# Designing a minibinder against RadC

The target is the bacterial DNA repair protein RadC.

Target sequence: MEKKLSRTYSIKDMPIDDRPQEKLMKLGADSLTNAELLALIIRTGTKTKTSVEISQEILNTISIGRDKNSSAISFLKNISMADLMEVKGIGESKAAMILAAITLASRINRESVFKKEKISSPAILVDYVMDEMSSLQIEEFRIVVLNTKKEIENIKCISKGIINATLVHPREVFKTAIDERAHTIILLHNHPSGDPTPSREDFELTDKLSGTGKVIGIEVIDHIIIGNKKYYSFLEHGKI

Starting binder sequence: MRRRRREEEERLLRRFRRAMRRVRGSGGRSEDEEELYEIRREIRARWASLSRRTRYEILEAALDYLQ

Here is the predicted structure of the unmutated complex.
Amino acid sequence: MEKKLSRTYSIKDMPIDDRPQEKLMKLGADSLTNAELLALIIRTGTKTKTSVEISQEILNTISIGRDKNSSAISFLKNISMADLMEVKGIGESKAAMILAAITLASRINRESVFKKEKISSPAILVDYVMDEMSSLQIEEFRIVVLNTKKEIENIKCISKGIINATLVHPREVFKTAIDERAHTIILLHNHPSGDPTPSREDFELTDKLSGTGKVIGIEVIDHIIIGNKKYYSFLEHGKI
Amino acid sequence: MRRRRREEEERLLRRFRRAMRRVRGSGGRSEDEEELYEIRREIRARWASLSRRTRYEILEAALDYLQ
Repeated sequence: MEKKLSRTYSIKDMPIDDRPQEKLMKLGADSLTNAELLALIIRTGTKTKTSVEISQEILNTISIGRDKNSSAISFLKNISMADLMEVKGIGESKAAMILAAITLASRINRESVFKKEKISSPAILVDYVMDEMSSLQIEEFRIVVLNTKKEIENIKCISKGIINATLVHPREVFKTAIDERAHTIILLHNHPSGDPTPSREDFELTDKLSGTGKVIGIEVIDHIIIGNKKYYSFLEHGKI
Repeated sequence: MRRRRREEEERLLRRFRRAMRRVRGSGGRSEDEEELYEIRREIRARWASLSRRTRYEILEAALDYLQ
């Protein structure tokens, strides 16, 4: 019944508290160094080097001390597959793992980083989102999370695809608003056709969401529909 | 301590439900609407301290009321 472990004792064996996975489980992810985080991403080492040692070589080899800490990882934002593979021990598979992680982190950062713009009129929000949302090939329904000063805290995508009151349910909208700690929200979606004119379904959805918001105290102050260089604001048209 | 907080949150939820029923039953009398407004302000003021479960139950109660 004994199963052979692949682990072989050597002078390079690390104490259990220095292993990145066990360190993360005992002390949390924030306790890990950048090298230890990279080691978890690439999972394994080589016959001669641990994943932590390889990860440290990535940081040392590519880092030129561009900032005061010399451990800055900003170089990773623009690193290529070829750059990574110049590090001994990093083949296509490990380079792809690292690029995937960097890409995911960049997407997370882009979605969560906004200037705190005060939305004093629909036009200000439209200027902020028009280029991106007018180019979408499918309908996306989003909420704009506002604080008490009517500044954007976040913009969250609720649904992609056909938008109507059945598929965009108040439960999902307001669970997201609750989780984002919204004071108020703006409803936001695009019409890929380029015509921002509200459909009957758009009016029904707006009424339903606005009614729910009034009852629970997270008001819907506008619904903005993005077309091709044009928009429709329910607030500007007196429909909300 | 956890039990005490849960009981306090359930009391708030019951007050919210009761206030909504009064507004519906009275056809929106100003006194009942003012009471609901005050309870919504209390919920908003305490929002960060409410458990996620209670926040979702407040939402479900609102959805049921609007039905």

All structures and binding outcomes described here are computational predictions, and none has been measured.

## 1. Y56A and E60W

Introducing Y56A and E60W gives a far poorer predicted binder than the starting design, which remains the parent, the best design so far. In the parent's third helix, Y56 rests against target K175 and hydrogen-bonds to target D179, while E60 forms a salt bridge with target R171. Alanine removes the ring and hydroxyl, and tryptophan removes the charge. Either loss could matter, but the mutant has no reliable pose to inspect.

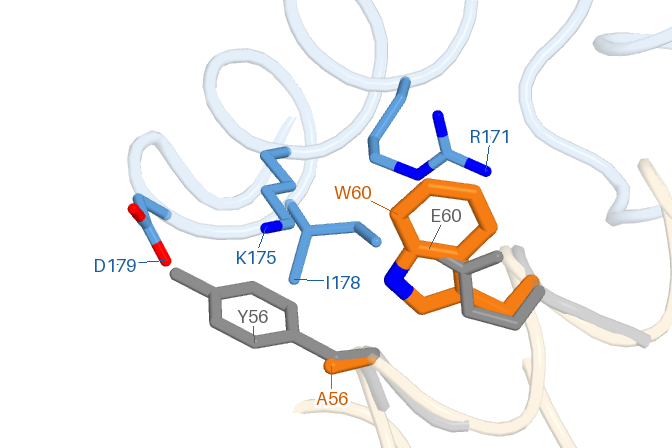
Y56A and E60W overlaid on the parent's pose near target R171, K175 and D179, with old side chains gray, new ones orange and target residues blue. Only one of the repeated predictions is pictured each time, with dashes for its possible hydrogen bonds; a bond that most other predictions lack is treated as absent in the text.

## 2. F16K, W47Y and L66Y

The calculation disfavors F16K, W47Y and L66Y. In the parent, F16 grazes target V215, W47 lies against target I178, and L66 meets target T212 and V215. The mutant's placement is uncertain, but adding charge and reshaping side chains may spoil these largely nonpolar contacts.

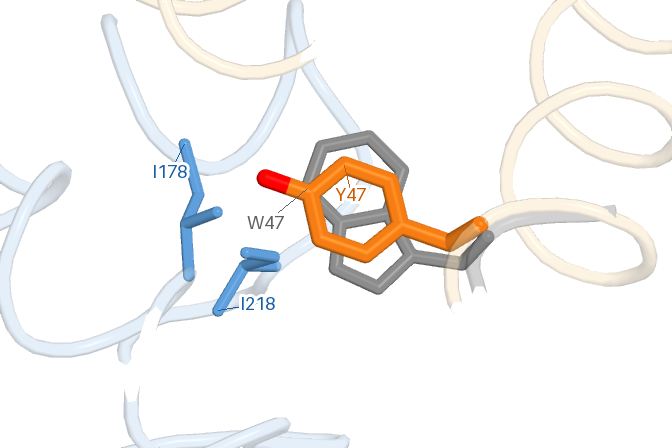
W47Y overlaid on the parent's pose, beside target I178 and I218.

## 3. L59F, A61E and L63E

With L59F, A61E and L63E, predicted binding falls sharply. The parent's L59 nestles among target R171, F174, K175 and I178, its L63 also leans on R171, and its A61 makes no lasting contact. No dependable pose emerges, so crowding by phenylalanine and loss of leucine packing at 63 are only possible explanations.

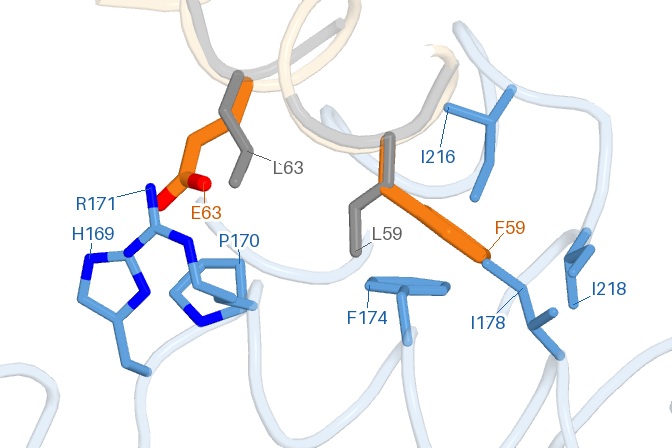
L59F and L63E overlaid on the parent's pose, near target R171, F174 and I178.

## 4. R40W, R44T and R52H

The mutant carrying R40W, R44T and R52H is a poorer predicted binder. The parent's R40 hydrogen-bonds to the target backbone at K214, R44 does so at H183 and G217, and R52 brushes target D179. The replacements lack arginine's charge and flexible reach, which may matter, though their contacts cannot be assigned.

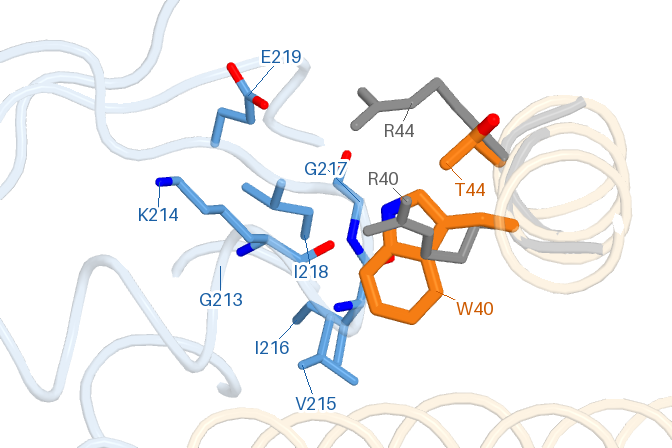
R40W and R44T overlaid on the parent's pose, near target K214, V215 and G217.

## 5. Y56E, A62T and L66T

Y56E, A62T and L66T together are disfavored. Glutamate puts a negative charge where tyrosine bonded to target D179, inviting repulsion. The threonines bring hydroxyls to positions that gave target V215 purely nonpolar partners. Both readings rest on the parent, since the mutant does not dock convincingly.

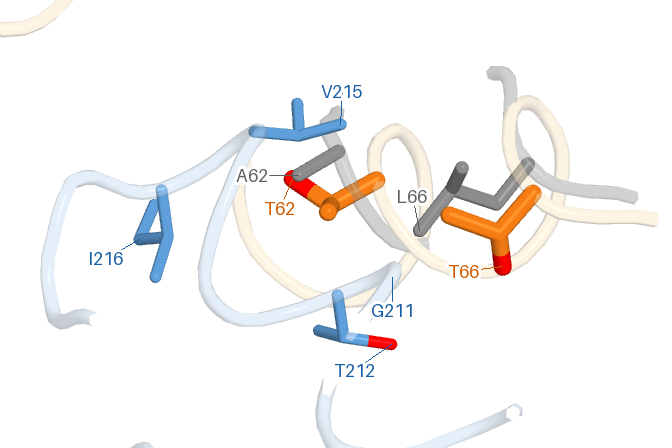
A62T and L66T with target T212, V215 and I216.

## 6. R44Y, Y56G and L59E

Combining R44Y, Y56G and L59E yields a much poorer predicted binder, with no trustworthy pose. Tyrosine may not reproduce R44's bonds to the target backbone. Glycine deletes the Y56 side chain and tends to destabilize helices, and glutamate would be costly to bury beside target F174 and I178.

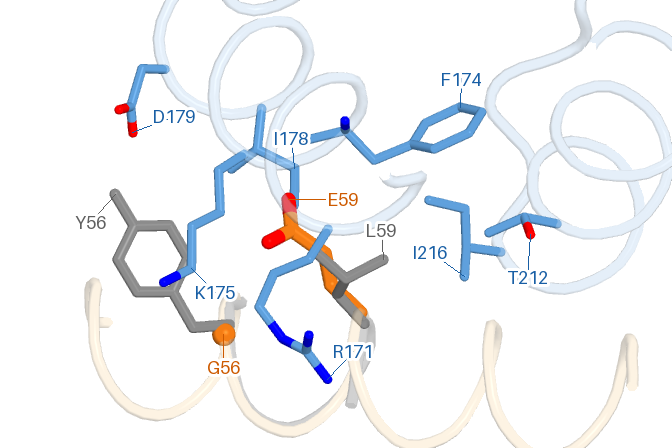
Y56G and L59E overlaid on the parent's pose, near target F174, I178 and D179.

## 7. R52M, R55W and L59F

The calculation favors the parent over R52M, R55W and L59F. The parent's R55 and L59 both lean on target I178, with R52 skimming target D179. Two aromatic replacements may be too bulky around I178, although the mutant's pose is too uncertain to show this.

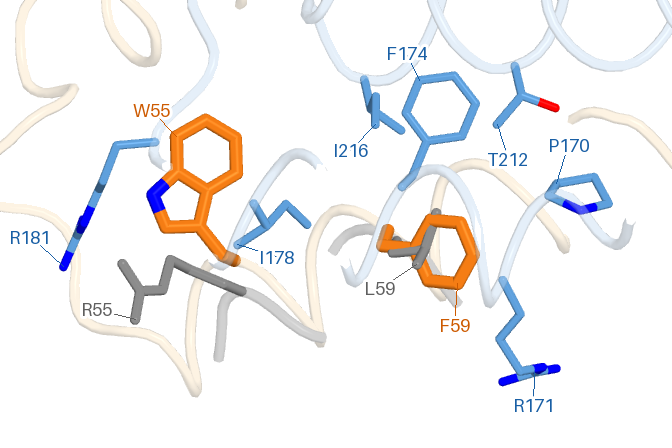
R55W and L59F with target F174, I178 and R181.

## 8. L13V and R55L

L13V and R55L produce a far better predicted binder, which becomes the parent. L55 keeps arginine's contact with target I178 and adds target R181. Leucine plausibly suits this site because it offers nonpolar surface without placing a positive charge beside R181. In the binder's first helix, R2 now touches target M85 and hydrogen-bonds to its backbone, and R5 reaches target A82. Position 13 has no steady contact before or after, so R55L is the likelier cause, but it is not tested alone.

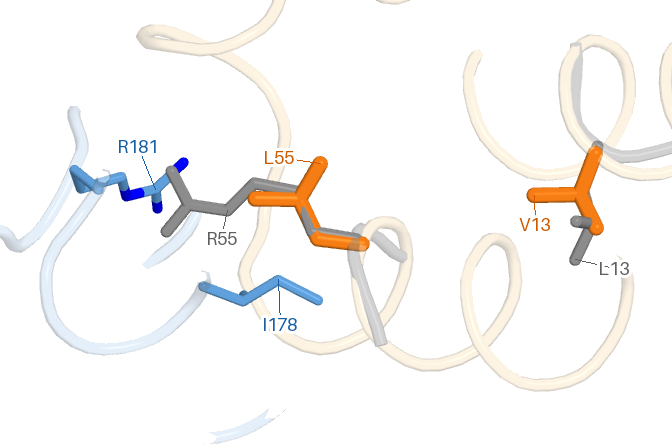
R55L and L13V with target I178 and R181, the old binder overlaid on the new pose.

## 9. S51A, Y56F and I58R

S51A, Y56F and I58R are strongly disfavored relative to the new parent. Phenylalanine keeps the ring that meets target K175 and I178 but cannot hydrogen-bond to target D179. Binder S51, in a loop skirting target S80 and R181, also loses its hydroxyl, and position 58 gains a charge near target I216. The mutant cannot be placed reliably, and any of these changes may contribute.

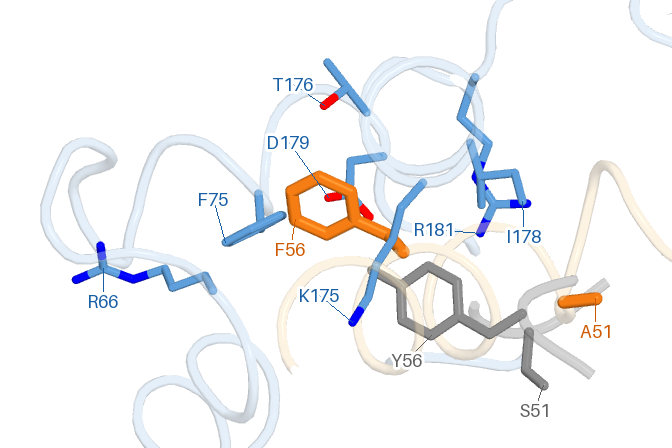
S51A and Y56F overlaid on the parent's pose, near target K175, D179 and R181.

## 10. A48N, R52L and L66E

Predicted binding is about unchanged by A48N, R52L and L66E, so the parent stays. Position 52 trades a salt bridge with target D179 and a backbone hydrogen bond to target D83 for packing against target I178 and R181. E66 only grazes target T212 and V215, and position 48 stays peripheral. The pose shifts, with binder R2 and R5 letting go and R40 bonding to the backbone of target V215. Gains and losses may cancel.

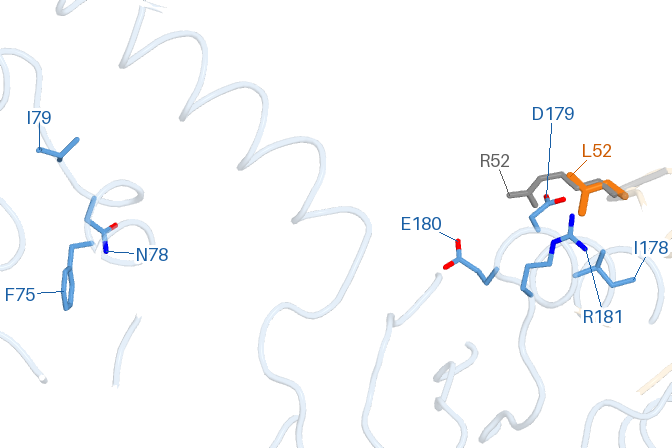
R52L with target I178, D179 and R181.

## 11. R5K, S51G and L66A

The mutations R5K, S51G and L66A make a far poorer predicted binder. None of the new residues holds a steady contact: K5 loses target A82, G51 loses serine's glancing contacts, and A66 seems too short for target T212 and V215. Binder R2 also releases target M85, and R44 loses its hydrogen bond to target H183, suggesting a broad loosening.

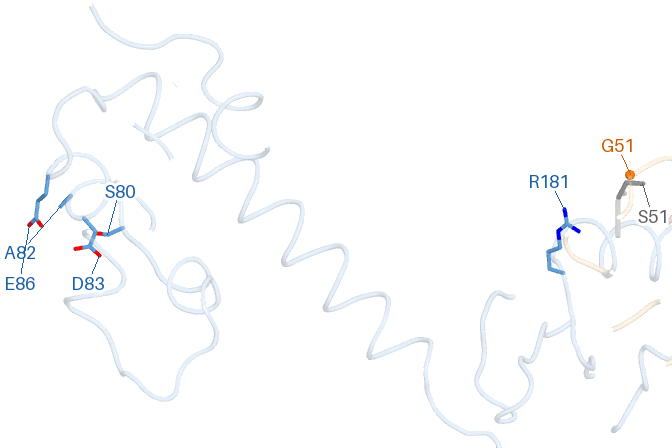
S51G with target S80, A82, D83, E86 and R181.

## 12. R22D, A48D and R52F

The calculation favors R22D, A48D and R52F, and all three are carried forward. F52 gives up the salt bridge to target D179 but keeps the backbone hydrogen bond to target D83. Its ring settles among target R66, N78, I79, D83, I178, D179 and R181, a reminder that charged residues also offer carbon atoms to pack against.

D48 hydrogen-bonds to target H183, which alanine's side chain could not do. Binder W47 gains contact with that histidine as R44 loses its bond to it. Position 22 remains off the interface, so F52 and D48 are the probable contributors, in unknown shares.

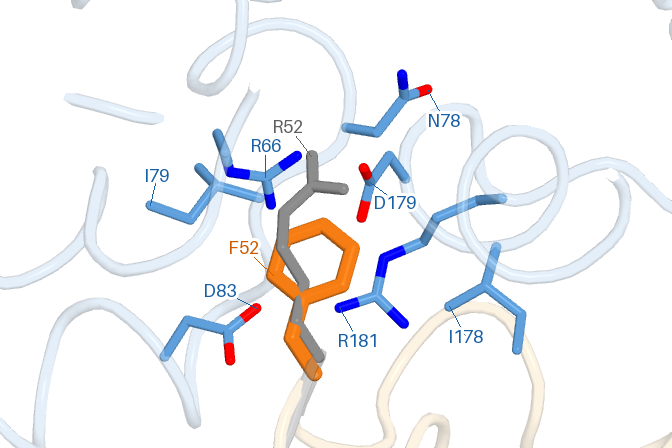
R52F among target R66, N78, I79, D83, I178, D179 and R181.

## 13. S26T, R44M and L66M

S26T, R44M and L66M leave the prediction roughly level and are not kept. M44 lies against target H183 and G217, which arginine only brushed, and M66 adds target G211 to leucine's partners. T26, like serine, has no stable contact. Binder R40 gains target I216 and L63 gains target P170, but F52 loses target I79 and L59 loses I216. Packing appears to be redistributed without net benefit.

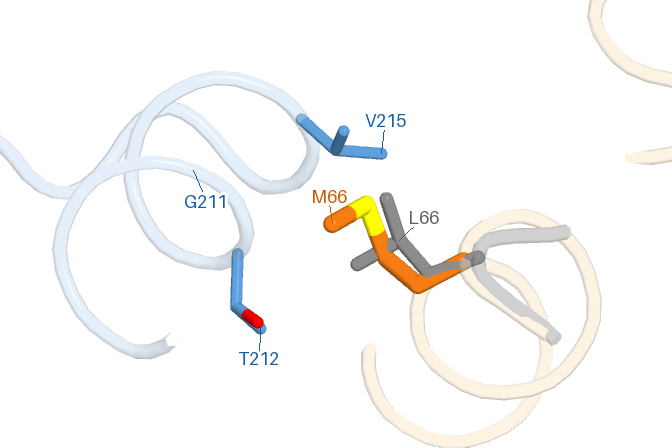
L66M with target G211, T212 and V215.

## 14. D48N, E57R and L66M

With D48N, E57R and L66M, the mutant is a comparable predicted binder, and the parent is retained. N48 drops the hydrogen bond to target H183, M66 again adds target G211, and position 57 stays out of contact. Binder F52 again slips off target I79. The D48 bond therefore seems dispensable in this combination.

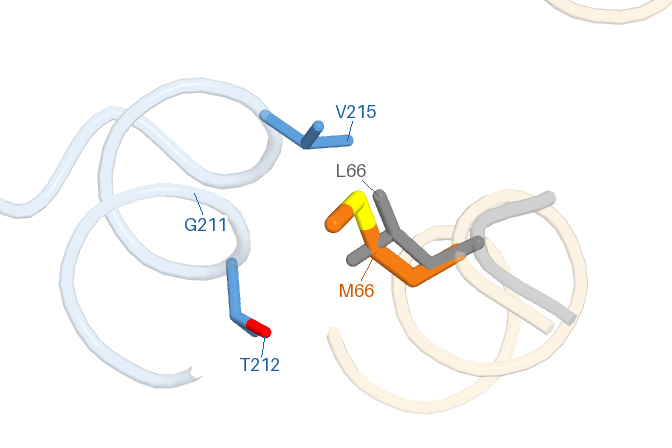
L66M beside target G211, T212 and V215.

## 15. D48Q, L59F and L66Y

The calculation strongly disfavors D48Q, L59F and L66Y. Q48 bonds to the backbone of target R181 instead of to H183, F59 exchanges target K175 for R171, and Y66 keeps target V215 but loses T212. Binder W47 and Y65 also part from target H183 and V215, respectively. The larger rings may keep the third helix from seating properly.

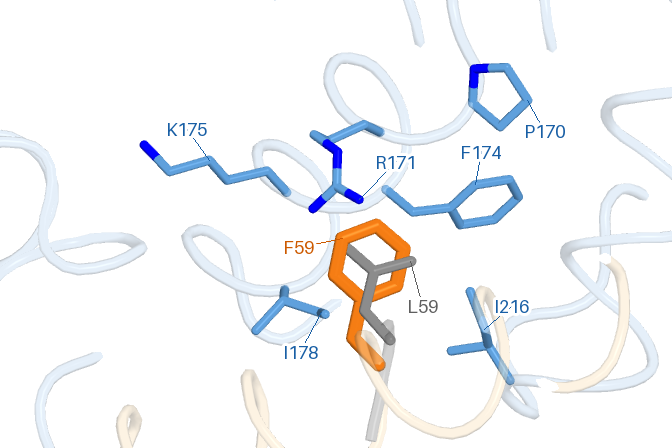
L59F with target R171, F174, K175, I178 and I216.

## 16. S51E, Y56F and E60V

S51E, Y56F and E60V give a much poorer predicted binder. F56 cannot keep the hydrogen bond to target D179, nor V60 the salt bridge to target R171. Replacing S51, which rests on target A82, with glutamate may also repel target D83 and E86. Without a credible pose, these remain inferences.

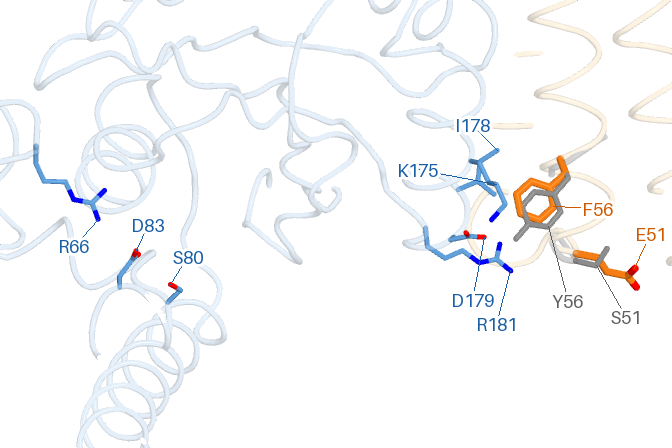
S51E and Y56F with target D83, K175 and D179.

## 17. L36F, Y37L and R44M

The mutant with L36F, Y37L and R44M is a better predicted binder and replaces the parent. F36 reaches target V215, where leucine had no steady contact, while position 37 stays unengaged. M44 again fits against target H183 and G217 more closely than arginine. Binder R40 gains target I216 and G217, although L59 loses I216. Since R44M also appears in a neutral mutant, F36 may make the difference, but no mutant isolates it.

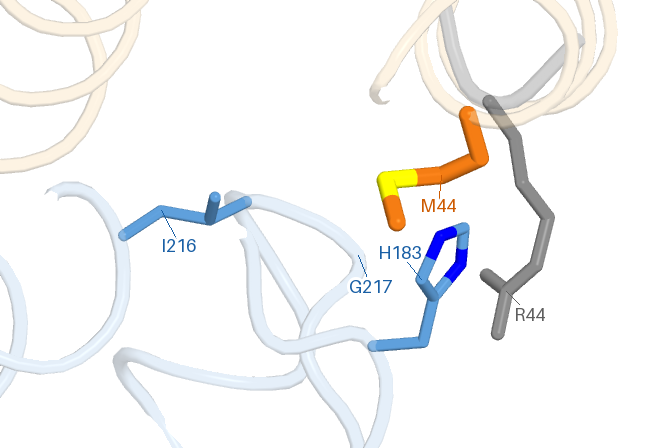
R44M with target H183, I216 and G217.

## 18. R6V, S51D and I58E

R6V, S51D and I58E are heavily disfavored by the calculation. The parent's contacts here are light: R6 with target E86, S51 with the patch around target D83 and E86, and I58 with target I216. The mutant's pose is unresolved, but it plausibly suffers from a more negative surface facing those acidic residues and a carboxylate beside nonpolar I216.

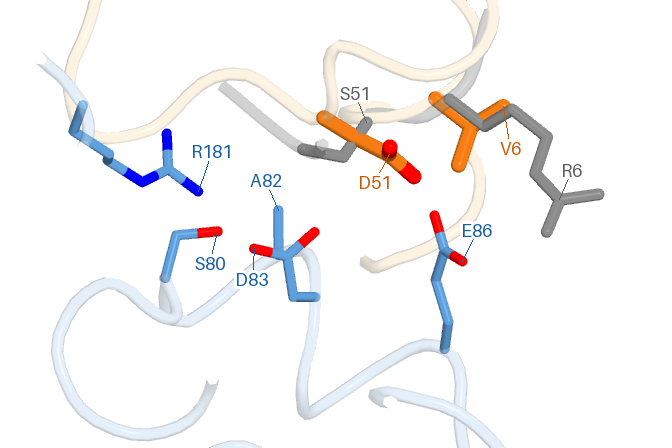
R6V and S51D overlaid on the parent's pose, near target D83, E86 and R181.

## What RadC wants from a binder

The best design is mutant 17, a far better predicted binder than the start, with a confidently modelled interface. It carries L13V, R22D, L36F, Y37L, R44M, A48D, R52F and R55L.

Final sequence: MRRRRREEEERLVRRFRRAMRDVRGSGGRSEDEEEFLEIRREIMARWDSLSFRTLYEILEAALDYLQ

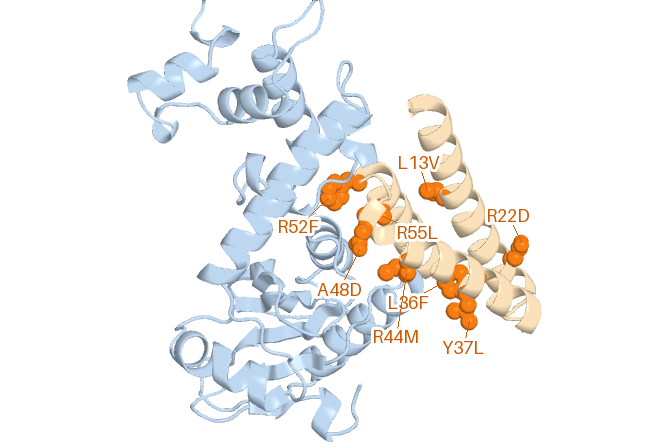
The final complex, with the target pale blue, the binder pale orange and side chains that differ from the start as orange spheres.

The predictions favor nonpolar cover over two target patches. Binder W47, F52, L55, Y56 and L59 surround target I178, with aromatic rings at 47, 52 and 56 and leucines at 55 and 59. Binder F16, F36, A62, Y65 and L66 gather around target V215, while M44 covers target H183 and G217. Position 66 tolerates methionine, and even glutamate in one shifted pose, whereas mutants with alanine, threonine or tyrosine there are disfavored.

Polar contacts frame this packing. The favored design pairs the Y56 hydroxyl with target D179, E60 with target R171, R53 with target E86 and, apparently less critically, D48 with target H183. Binder R2 and R40 reach the target backbone.

Because mutations always come in groups, the warnings are patterns rather than isolated effects. Every mutant that replaces binder S51, Y56, L59 or E60, or puts a charge at 58, is a poorer predicted binder. The predictions favor preserving those residues and extending hydrophobic contact around them.